# Tuning an antibody Fv against WhiB

An arginine on a helix of the transcriptional regulator WhiB gave this site its character: in the starting model, it reached into the antibody's CDR-H2 loop and met both acidic side chains and another arginine.

WhiB sequence: MFTEELRVRDPWKQYANCLGVDPDLFFPERGASTKEAKRVCGACVVRSECLEYALANGEKFGIWGGMSERERRRVRRERAEARREASESATA

Starting Fv: VH: QVQLVQSGAEVQKPGASVKVSCKASGYTSTSYLINWVRQATGQGLEWMGWMRLDEDITGYAQKFQGRVTLTRNTSISTAYMELTSLRSEDTAVYYCATPHLSNPESGGAFGYWGQGTLVTVSS VL: DIQLTQSPSSLSASVGDSVTITCRASQGINKYLAWYQQRPGKVPEVLIYATSNLQSGVPSRFSGSGSGTDFTLTISSLQPEDVATYYCQKNHGASFTFGQGTRLEIK

Predicted starting complex, target first:
């Protein structure tokens, strides 16, 4: 859940579709379904901002921007590889 | 400028299916949230469900669960709504609509609407 | 899915009048309610979002209030162009339900 102080720093947070939903839905126990959490995130107009926030801050747990921690680790890995390849091409 | 352009009017018999398309243009992001809403003549708006153009994930209204299927073709920025086992009460104008993506302050309110597609189910 | 019930279903009023339309949710929806205007033959347009915030370009004679389960749209100083059907909508969480609509006529 986001507060008014977070609203000033990250104004997108006040528009998140998960506000008012039980926060435990987004921190499922191991083996529990993530389907409902992903549906709430799927209908969120600021889903991209939420995901980028979680990636930038290294959030380890929970569903952020519709992605589990494993999915976010994969995204980080893929982006790091793409940056490396683009940098090598530009210096050539 | 976001534009939503829908396929043309359809006439179907009871028991058949219909598939309406909604092409999004004027926006380069693949993060579209497309909602489907119908309106029978002289009646109110009924929300049917949503699908994202950037991911194969959907949500459906309880009333339409099991009869509606939302799909997409990302290469042409098009969402599809298919309604099966048609009945005469399914006669309506079907709209696609999306939140105002440049103004998230609207809290997901539908700022852009397609022109509507009339589907007529007659025996 | 949450149900939204509008009152009245229709109303008739004169230019210059003030009218009130209500929307009741079957469960609390906090402030996540929008109001739409649908003029005859047109697609719906947003008037108000998050209960009380006026959409850009909408005349100030439109206002919204409420919270939880009970919400109100007020149109002050009615104009001829306000002939339309008005809908409330819950637009947060898992479902985006509309009210059944309120038809406004100018007599």
């Amino acid at each position: 859940m986001f507060t008014e102080e977070l609203r000033v720093r990250d104004p997108w947070k006040q528009y998140a579709n998960c506000l008012g939903v039980d926060p435990d839905l987004f921190f499922p126990e191991r083996g529990a379904s993530t389907k409902e959490a992903k549906r709430v995130c799927g209908a969120c107009v600021v889903r991209s901002e939420c995901l980028e926030y979680a990636l930038a801050n290294g959030e380890k747990f929970g569903i952020w921007g519709g992605m589990s921690e494993r999915e976010r680790r994969r995204v980080r890995r893929e982006r790091a590889e793409a940056r490396r390849e683009a940098s090598e091409s530009a210096t050539a | 400028q976001v534009q939503l352009v829908q396929s043309g009017a359809e006439v179907q018999k009871p028991g058949a299916s219909v598939k309406v398309s909604c092409k999004a243009s004027g926006y380069t992001s693949t993060s579209y949230l497309i909602n489907w809403v119908r309106q029978a003549t002289g009646q109110g708006l009924e929300w049917m469900g949503w699908m994202r153009l950037d991911e194969d994930i959907t949500g459906y209204a309880q009333k339409f669960q099991g009869r509606v299927t939302l799909t997409r073709n990302t290469s042409i920025s098009t969402a599809y709504m298919e309604l099966t086992s048609l009945r005469s009460e399914d006669t309506a104008v079907y709209y696609c609509a999306t939140p105002h993506l440049s103004n998230p302050e609207s809290g997901g309110a539908f700022g852009y609407w397609g022109q509507g597609t009339l589907v007529t189910v007659s025996s | 899915d949450i149900q939204l019930t509008q009152s009245p279903s229709s109303l008739s009023a004169s230019v210059g009048d003030s009218v009130t339309i209500t929307c009741r949710a079957s469960q609390g929806i906090n402030k996540y309610l929008a109001w739409y205007q649908q003029r005859p033959g047109k697609v719906p347009e947003v008037l108000i979002y998050a209960t009380s915030n006026l959409q850009s370009g909408v005349p100030s004679r439109f206002s919204g209030s409420g919270s939880g389960t009970d919400f109100t749209l007020t149109i002050s100083s009615l104009q001829p162009e306000d002939v339309a059907t008005y809908y409330c909508q819950k637009n947060h969480g898992a479902s985006f339900t509309f009210g059944q609509g309120t038809r406004l006529e100018i007599k």

However plausible they look, the structures and binding effects here were all computed, not measured. Numbering is sequential along each chain. Antibody residues carry VH or VL, and unprefixed residues belong to WhiB.

That target arginine, R47, formed salt bridges with VH D54 and VH E55, while VH W50 lay against R39, G42 and A43. CDR-H3 reached Y15 and V45, and CDR-L3 met the loop around N17. Each round mutated the best design so far, called the baseline, and mutations were carried forward only where stated.

## Round 1: VL H92→F

VL H92 hydrogen-bonded to the backbone of A16 and N17 and rested against N17 and L19. With phenylalanine there, predicted binding was essentially unchanged. The new ring lay against L19, G20 and V21, and VL A94 reached R39 and V40, so added packing may have offset the lost hydrogen bonds.

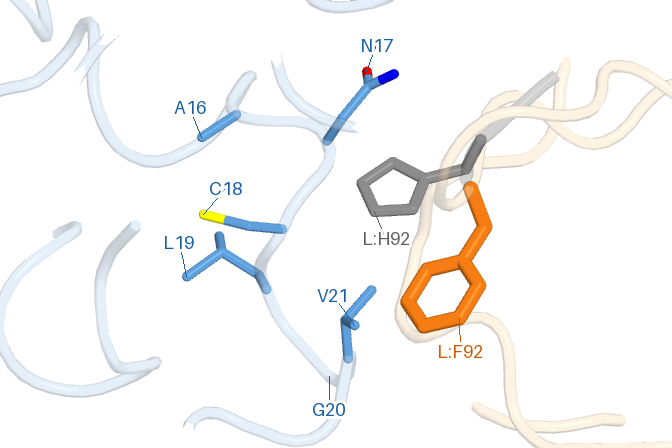
VL H92→F beside WhiB A16 through V21, with the old side chain gray, the new one orange and target residues blue. Dashes in these pictures mark polar contacts in a single prediction; the text follows the consensus of the predictions, so the two can differ.

## Round 2: VH R52→H + VH P99→S

VH R52 hydrogen-bonded to the backbone of G42 and C44 and sat against R47 despite their like charges, while VH P99 touched V45. The pair was disfavored by the calculation. No reliable pose emerged. Histidine may have been too short to reach that backbone, but the lost proline could also have mattered.

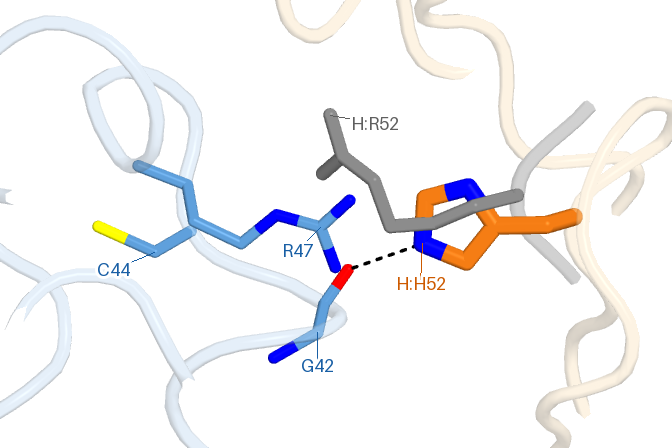
VH R52→H with WhiB G42, C44 and R47.

## Round 3: VL F96→T

Threonine replaced the CDR-L3 ring that covered A43. The modelled interaction stayed about as strong. VL T96 made no lasting contact and VL H92 lost its bonds to the target backbone, but VL Y32 gained a hydrogen bond to Q14 and VL A94 met R39, possibly compensating.

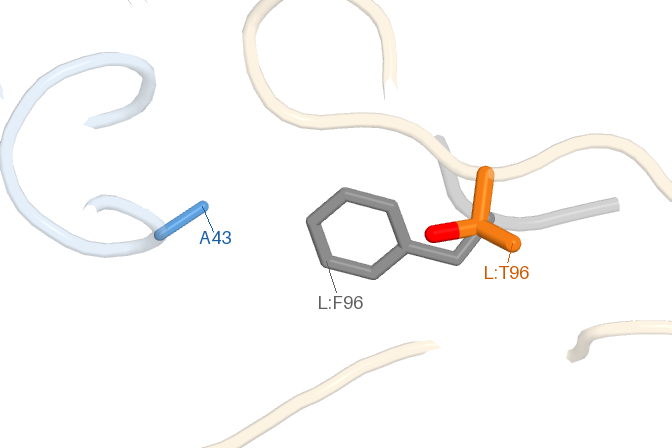
VL F96→T next to WhiB A43.

## Round 4: VH E105→L

VH E105, in CDR-H3, leaned on Y15. Leucine made no real difference to expected affinity. It touched the same tyrosine, suggesting that this contact did not depend on charge.

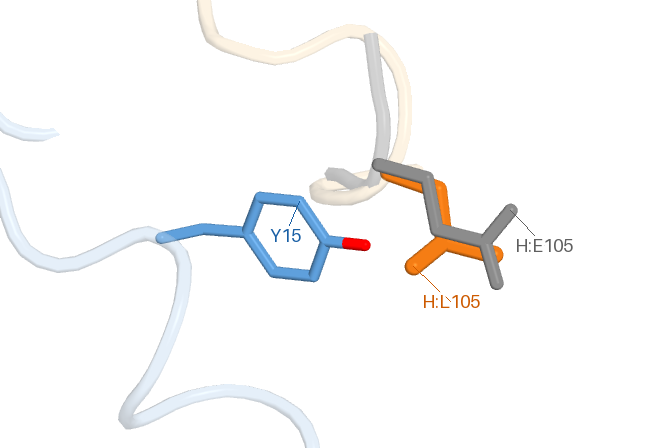
VH E105→L beside WhiB Y15.

## Round 5: VL T51→I

VL T51, in CDR-L2, had no persistent contact with WhiB. Isoleucine was predicted to strengthen binding, and it joined the baseline.

It did not engage the target either, but the interface shifted. The VH T58 backbone hydrogen-bonded to R39, VL N91 bonded to N17, and VL I29 met G20. Meanwhile VH P104 left Y15, and VL H92 lost its bonds to A16 and N17. The benefit was presumably indirect, perhaps through how the loops settled.

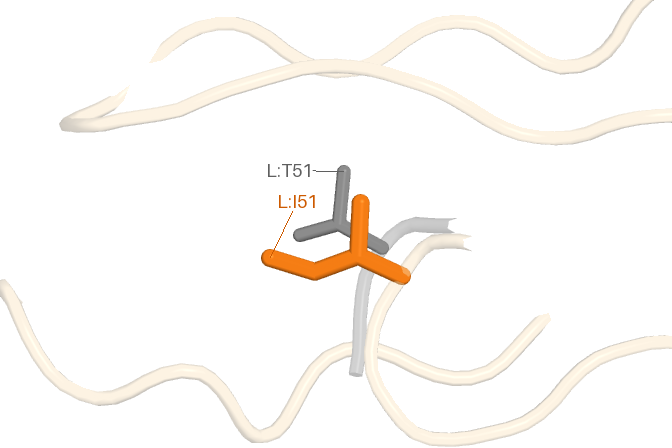
VL T51→I, with the old binder laid onto the new pose and no WhiB residue close enough to draw.

## Round 6: VH I57→A

VH I57, in CDR-H2, now lay against both K38 and R39. Trimming it to alanine made the modelled interaction weaker and left the pose uncertain. Lysine and arginine have hydrocarbon stems beneath their charged tips, and a methyl group was probably too small to cover them.

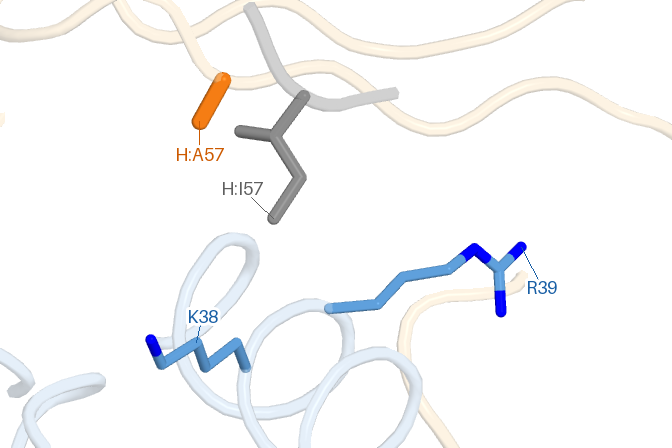
VH I57→A with WhiB K38 and R39.

## Round 7: VL I29→T + VL F96→W

VL I29, in CDR-L1, touched L19 and G20, and VL F96 touched A43. The calculation had no clear preference between this variant and the baseline. Threonine fell out of contact, while tryptophan stayed on A43. Elsewhere, VH P104 reached V46 and VL Y32 bonded to the Y15 backbone, perhaps balancing the loss of the bond between VL N91 and N17.

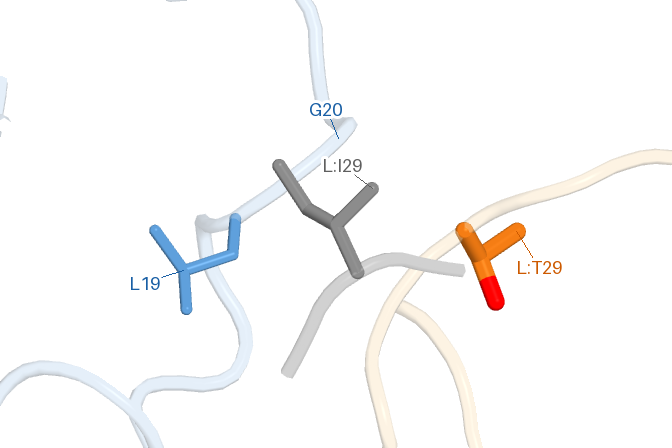
VL I29→T near WhiB L19 and G20.

## Round 8: VH I57→L + VL N30→G

VH I57 covered K38 and R39, while VL N30 contacted Y15 and L19 and bonded to the A16 backbone. Predicted binding held roughly level. Both replacements only grazed WhiB, and VL Y32 again bonded to the Y15 backbone. The contacts did not fully explain this tolerance.

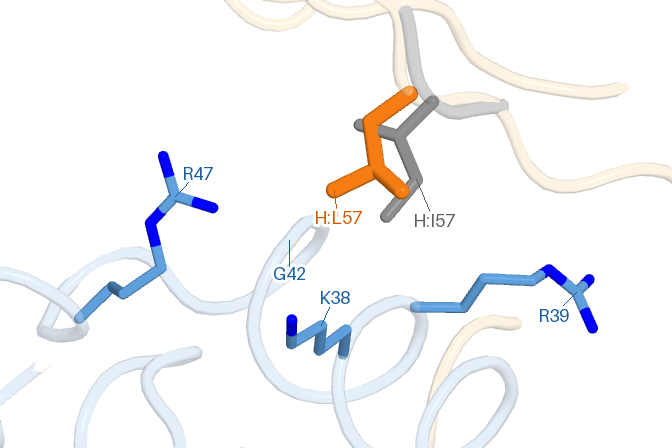
VH I57→L among WhiB K38, R39, G42 and R47.

## Round 9: VH G108→A + VL F96→I

VH G108, in CDR-H3, brushed V45, and VL F96 sat on A43. Together the mutations were expected to reduce affinity. Neither new residue held a contact, VH D54 lost its salt bridge to R47, and VH I57 left K38. Since removing the ring had been tolerated in round 3, the cost may have come from isoleucine's shape or from restricting the glycine's backbone.

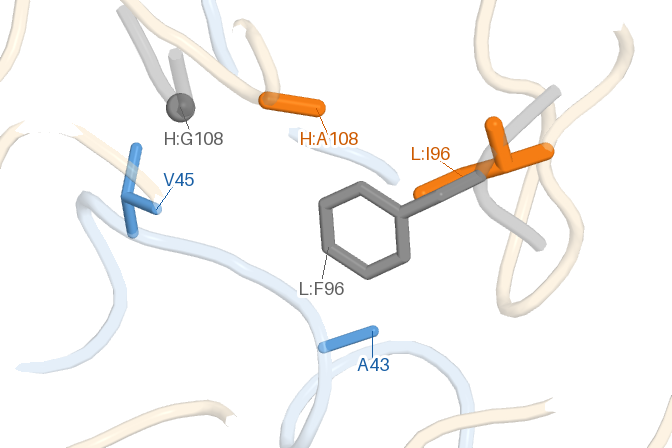
VL F96→I + VH G108→A with WhiB A43 and V45.

## Round 10: VL Y32→F

VL Y32, in CDR-L1, rested against Y15 and V45. Removing its hydroxyl left predicted binding about the same. The ring stayed on Y15, VH P104 returned there, and VL N30 bonded to the L19 backbone. Losses apparently cancelled these gains, including VH P99 on V45 and a hydrogen bond from VL G93 to N17.

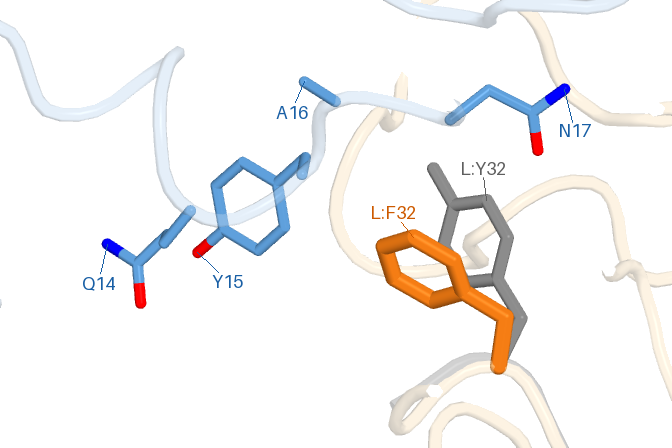
VL Y32→F near WhiB Q14 through N17, with the old binder laid onto the new pose.

## Round 11: VH I57→E + VH L101→Q

Polar side chains replaced VH I57, on K38 and R39, and CDR-H3's VH L101, on V45. The modelled interaction became much weaker, with no dependable pose. Glutamate might seem a natural partner for basic residues, but any attraction was probably outweighed by lost nonpolar packing at one or both positions.

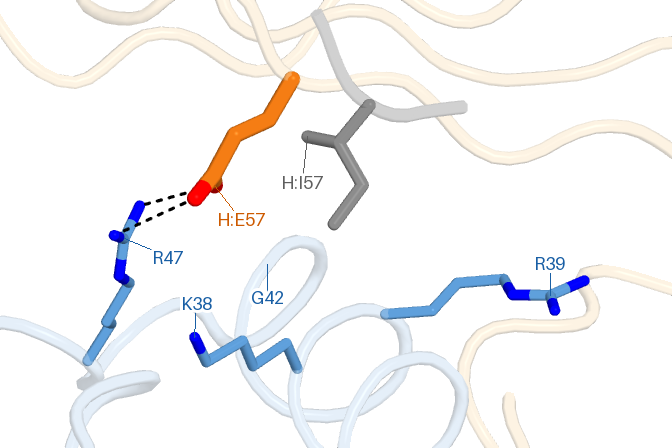
VH I57→E with WhiB K38, R39, G42 and R47.

## Round 12: VH I57→T + VL G93→S

VH I57 lay along K38 and R39, and VL G93, in CDR-L3, hydrogen-bonded to N17 through its backbone. This combination was strongly disfavored by the calculation. The complex could not be modelled with confidence. Threonine offers less nonpolar surface, and serine may have crowded the close approach to N17, but their effects were not separated.

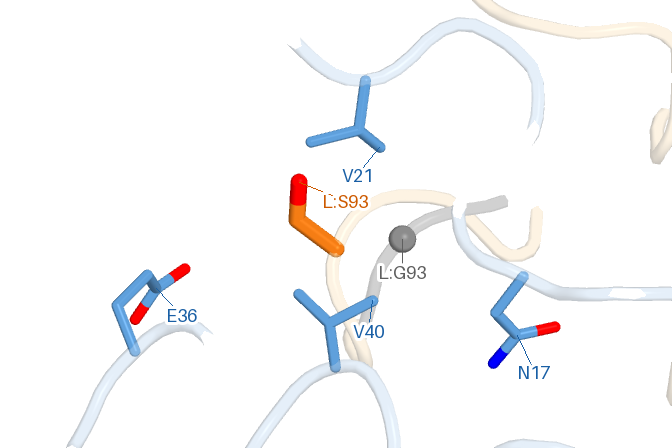
VL G93→S with WhiB N17, V21, E36 and V40.

## Round 13: VL I29→L + VL F96→W

The outgoing isoleucine touched L19 and G20, and the phenylalanine touched A43. Expected affinity hardly moved. Leucine retained G20 and tryptophan retained A43, consistent with conservative swaps. VL K31 came near the like-charged R7, VH I57 left K38 and VL N91 lost its bond to N17, without an evident net cost.

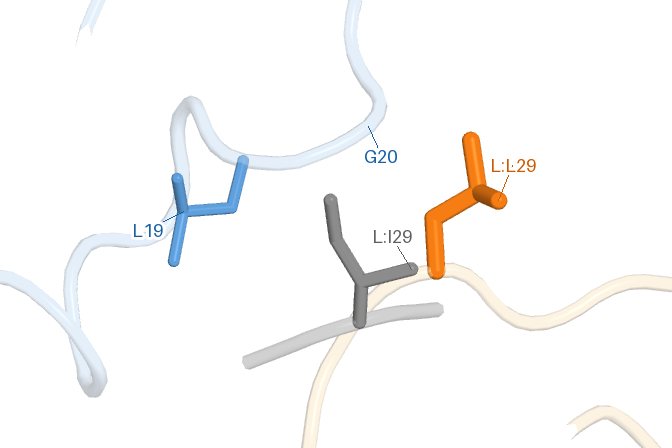
VL I29→L beside WhiB L19 and G20.

## Round 14: VH I57→L + VH A109→V

VH I57 contacted K38 and R39, whereas VH A109, in CDR-H3, had no regular target partner. The calculation neither favored nor disfavored the pair. Leucine skimmed K38, G42 and R47, and valine stayed out of contact. VL H92 gained V21, while VH D54 lost R47 and VL K31 lost a bond to Q14. Leucine again seemed a passable nonpolar substitute.

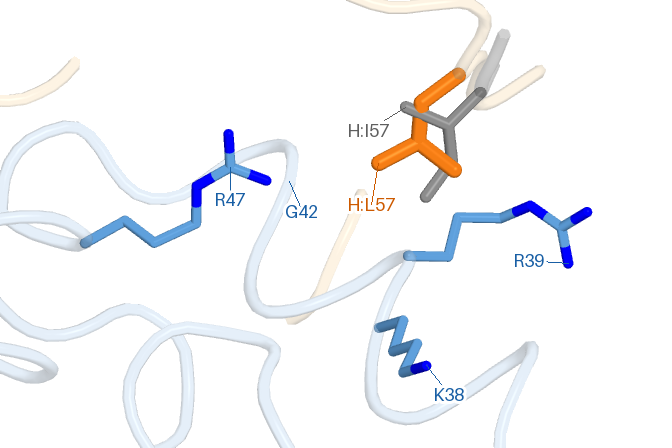
VH I57→L near WhiB K38, R39, G42 and R47.

## Round 15: VH E55→Q + VL K31→L

VH E55 formed a salt bridge with R47. VL K31, in CDR-L1, hydrogen-bonded to Q14 and lay against Q14 and Y15. Removing both charges was predicted to weaken binding sharply. No trustworthy pose resulted, so the lost salt bridge, a disturbed fit at Q14, or both could have been responsible.

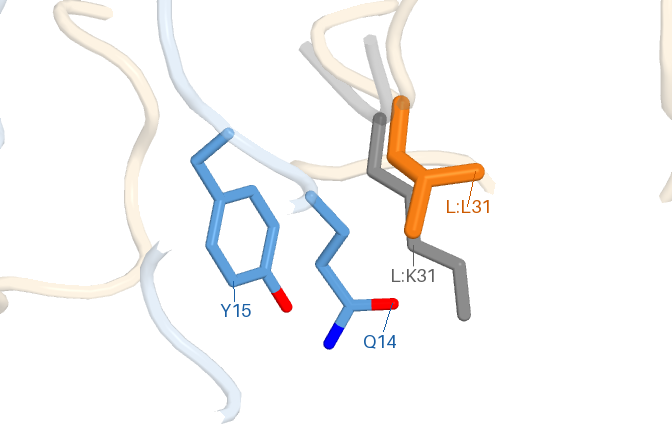
VL K31→L beside WhiB Q14 and Y15, with the variant laid onto the earlier design's pose.

## Round 16: VL G93→Q + VL F96→D

Within CDR-L3, the glycine's backbone bonded to N17 and the phenylalanine covered A43. Predicted binding was reduced, and the pose was unresolved. Glutamine may not have fitted where glycine had, and aspartate would have found no countercharge on A43.

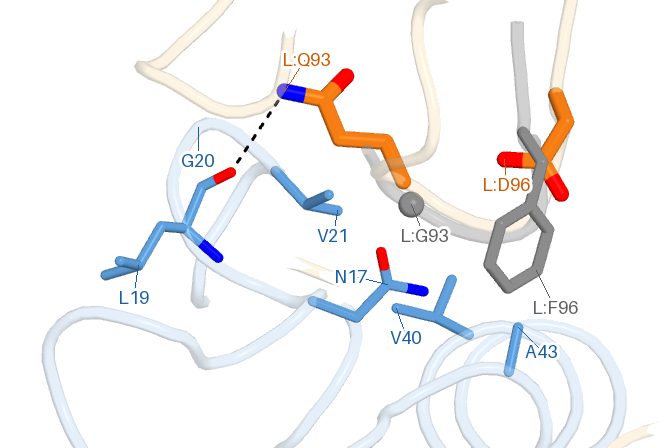
VL G93→Q + VL F96→D with WhiB residues including N17, L19, V40 and A43.

## Round 17: VL I29→S + VL Y32→S

Serines replaced two bulky CDR-L1 residues: VL I29, on L19 and G20, and VL Y32, on Y15 and V45. Predicted binding was greatly improved, and both mutations entered the baseline.

VL S29 only brushed L19, and VL S32 made no lasting contact. Between them, however, VL N30 gained a hydrogen bond to the Y15 backbone and packing against A16, while VH P104 reached W12. Smaller side chains may have let the loop settle better against WhiB, though neither serine was tested alone.

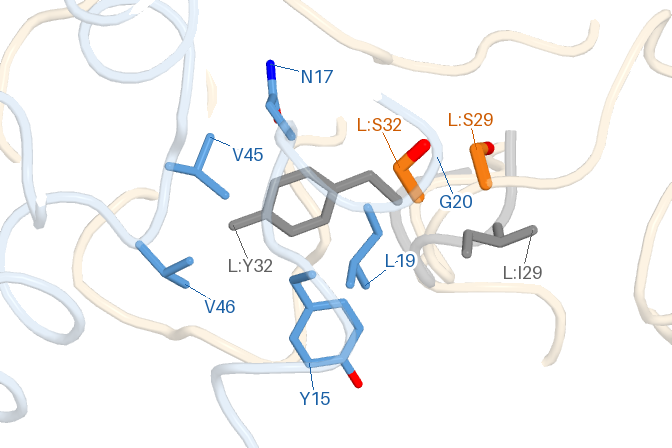
VL I29→S + VL Y32→S with WhiB residues including Y15, L19, G20 and V45.

## Round 18: VH I57→F + VL F96→W

In the new baseline, VH I57 only grazed K38, R39 and G42, and VL F96 scarcely reached A43. The larger aromatics were expected to enhance affinity, and both were kept.

Each turned those glancing contacts into firm packing. VH R52 bonded to the C44 backbone, VL N91 bonded to the A43 backbone, and VH E105 met Y15, although VH D54 lost R47 and VH P104 left W12. The rings plausibly filled slack at the interface. Tryptophan had appeared in neutral pairs earlier, but on a different baseline, so phenylalanine could not take sole credit.

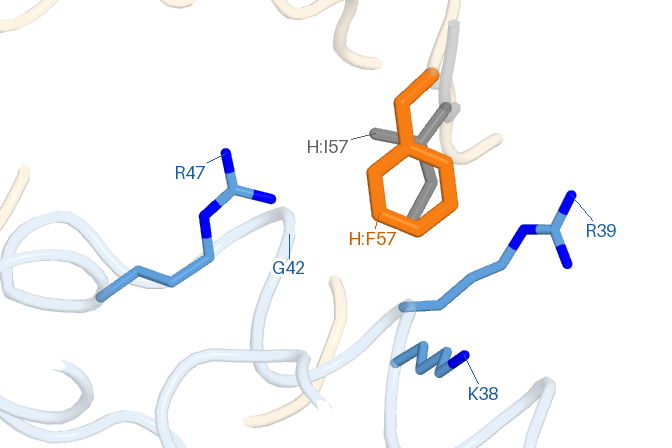
VH I57→F with WhiB K38, R39, G42 and R47.

## What WhiB wants from a binder

The best design came from round 18 and carried VH I57→F + VL I29→S + VL Y32→S + VL T51→I + VL F96→W. Its interface was confidently modelled, and its predicted binding was far stronger than at the start.

Final Fv: VH: QVQLVQSGAEVQKPGASVKVSCKASGYTSTSYLINWVRQATGQGLEWMGWMRLDEDFTGYAQKFQGRVTLTRNTSISTAYMELTSLRSEDTAVYYCATPHLSNPESGGAFGYWGQGTLVTVSS VL: DIQLTQSPSSLSASVGDSVTITCRASQGSNKSLAWYQQRPGKVPEVLIYAISNLQSGVPSRFSGSGSGTDFTLTISSLQPEDVATYYCQKNHGASWTFGQGTRLEIK

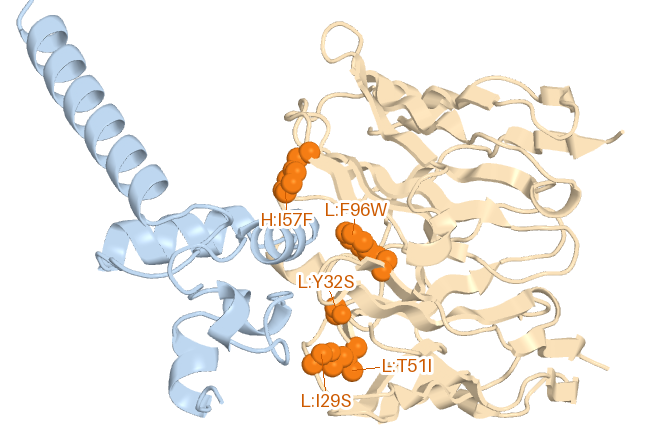
The final complex, with WhiB pale blue, the Fv pale orange and side chains that differ from the start as orange spheres.

Along the helix from K38 to A43, the predictions favored broad nonpolar surfaces: VH W50, VH F57 and VL W96, with VH P99 and VH L101 covering nearby V45. Polar anchors bordered this patch, with VH R52 bonding to the backbone of G42 and C44 and VH E55 pairing with R47. The VH D54 salt bridge appeared dispensable.

From Q14 to L19, they favored a close fit built on backbone hydrogen bonds, involving VL N30, VL K31, VL H92 and VL G93. Small serines at VL 29 and VL 32 helped as a pair, and isoleucine at VL 51 helped without contacting WhiB.

The predictions argued against shrinking VH 57 to alanine. On the less certain evidence of paired mutations, they also discouraged polar residues at VH 57, VH 99 or VH 101, replacing VL G93 or VH G108, aspartate or isoleucine at VL 96, and giving up the charged side chains of VH R52, VH E55 or VL K31.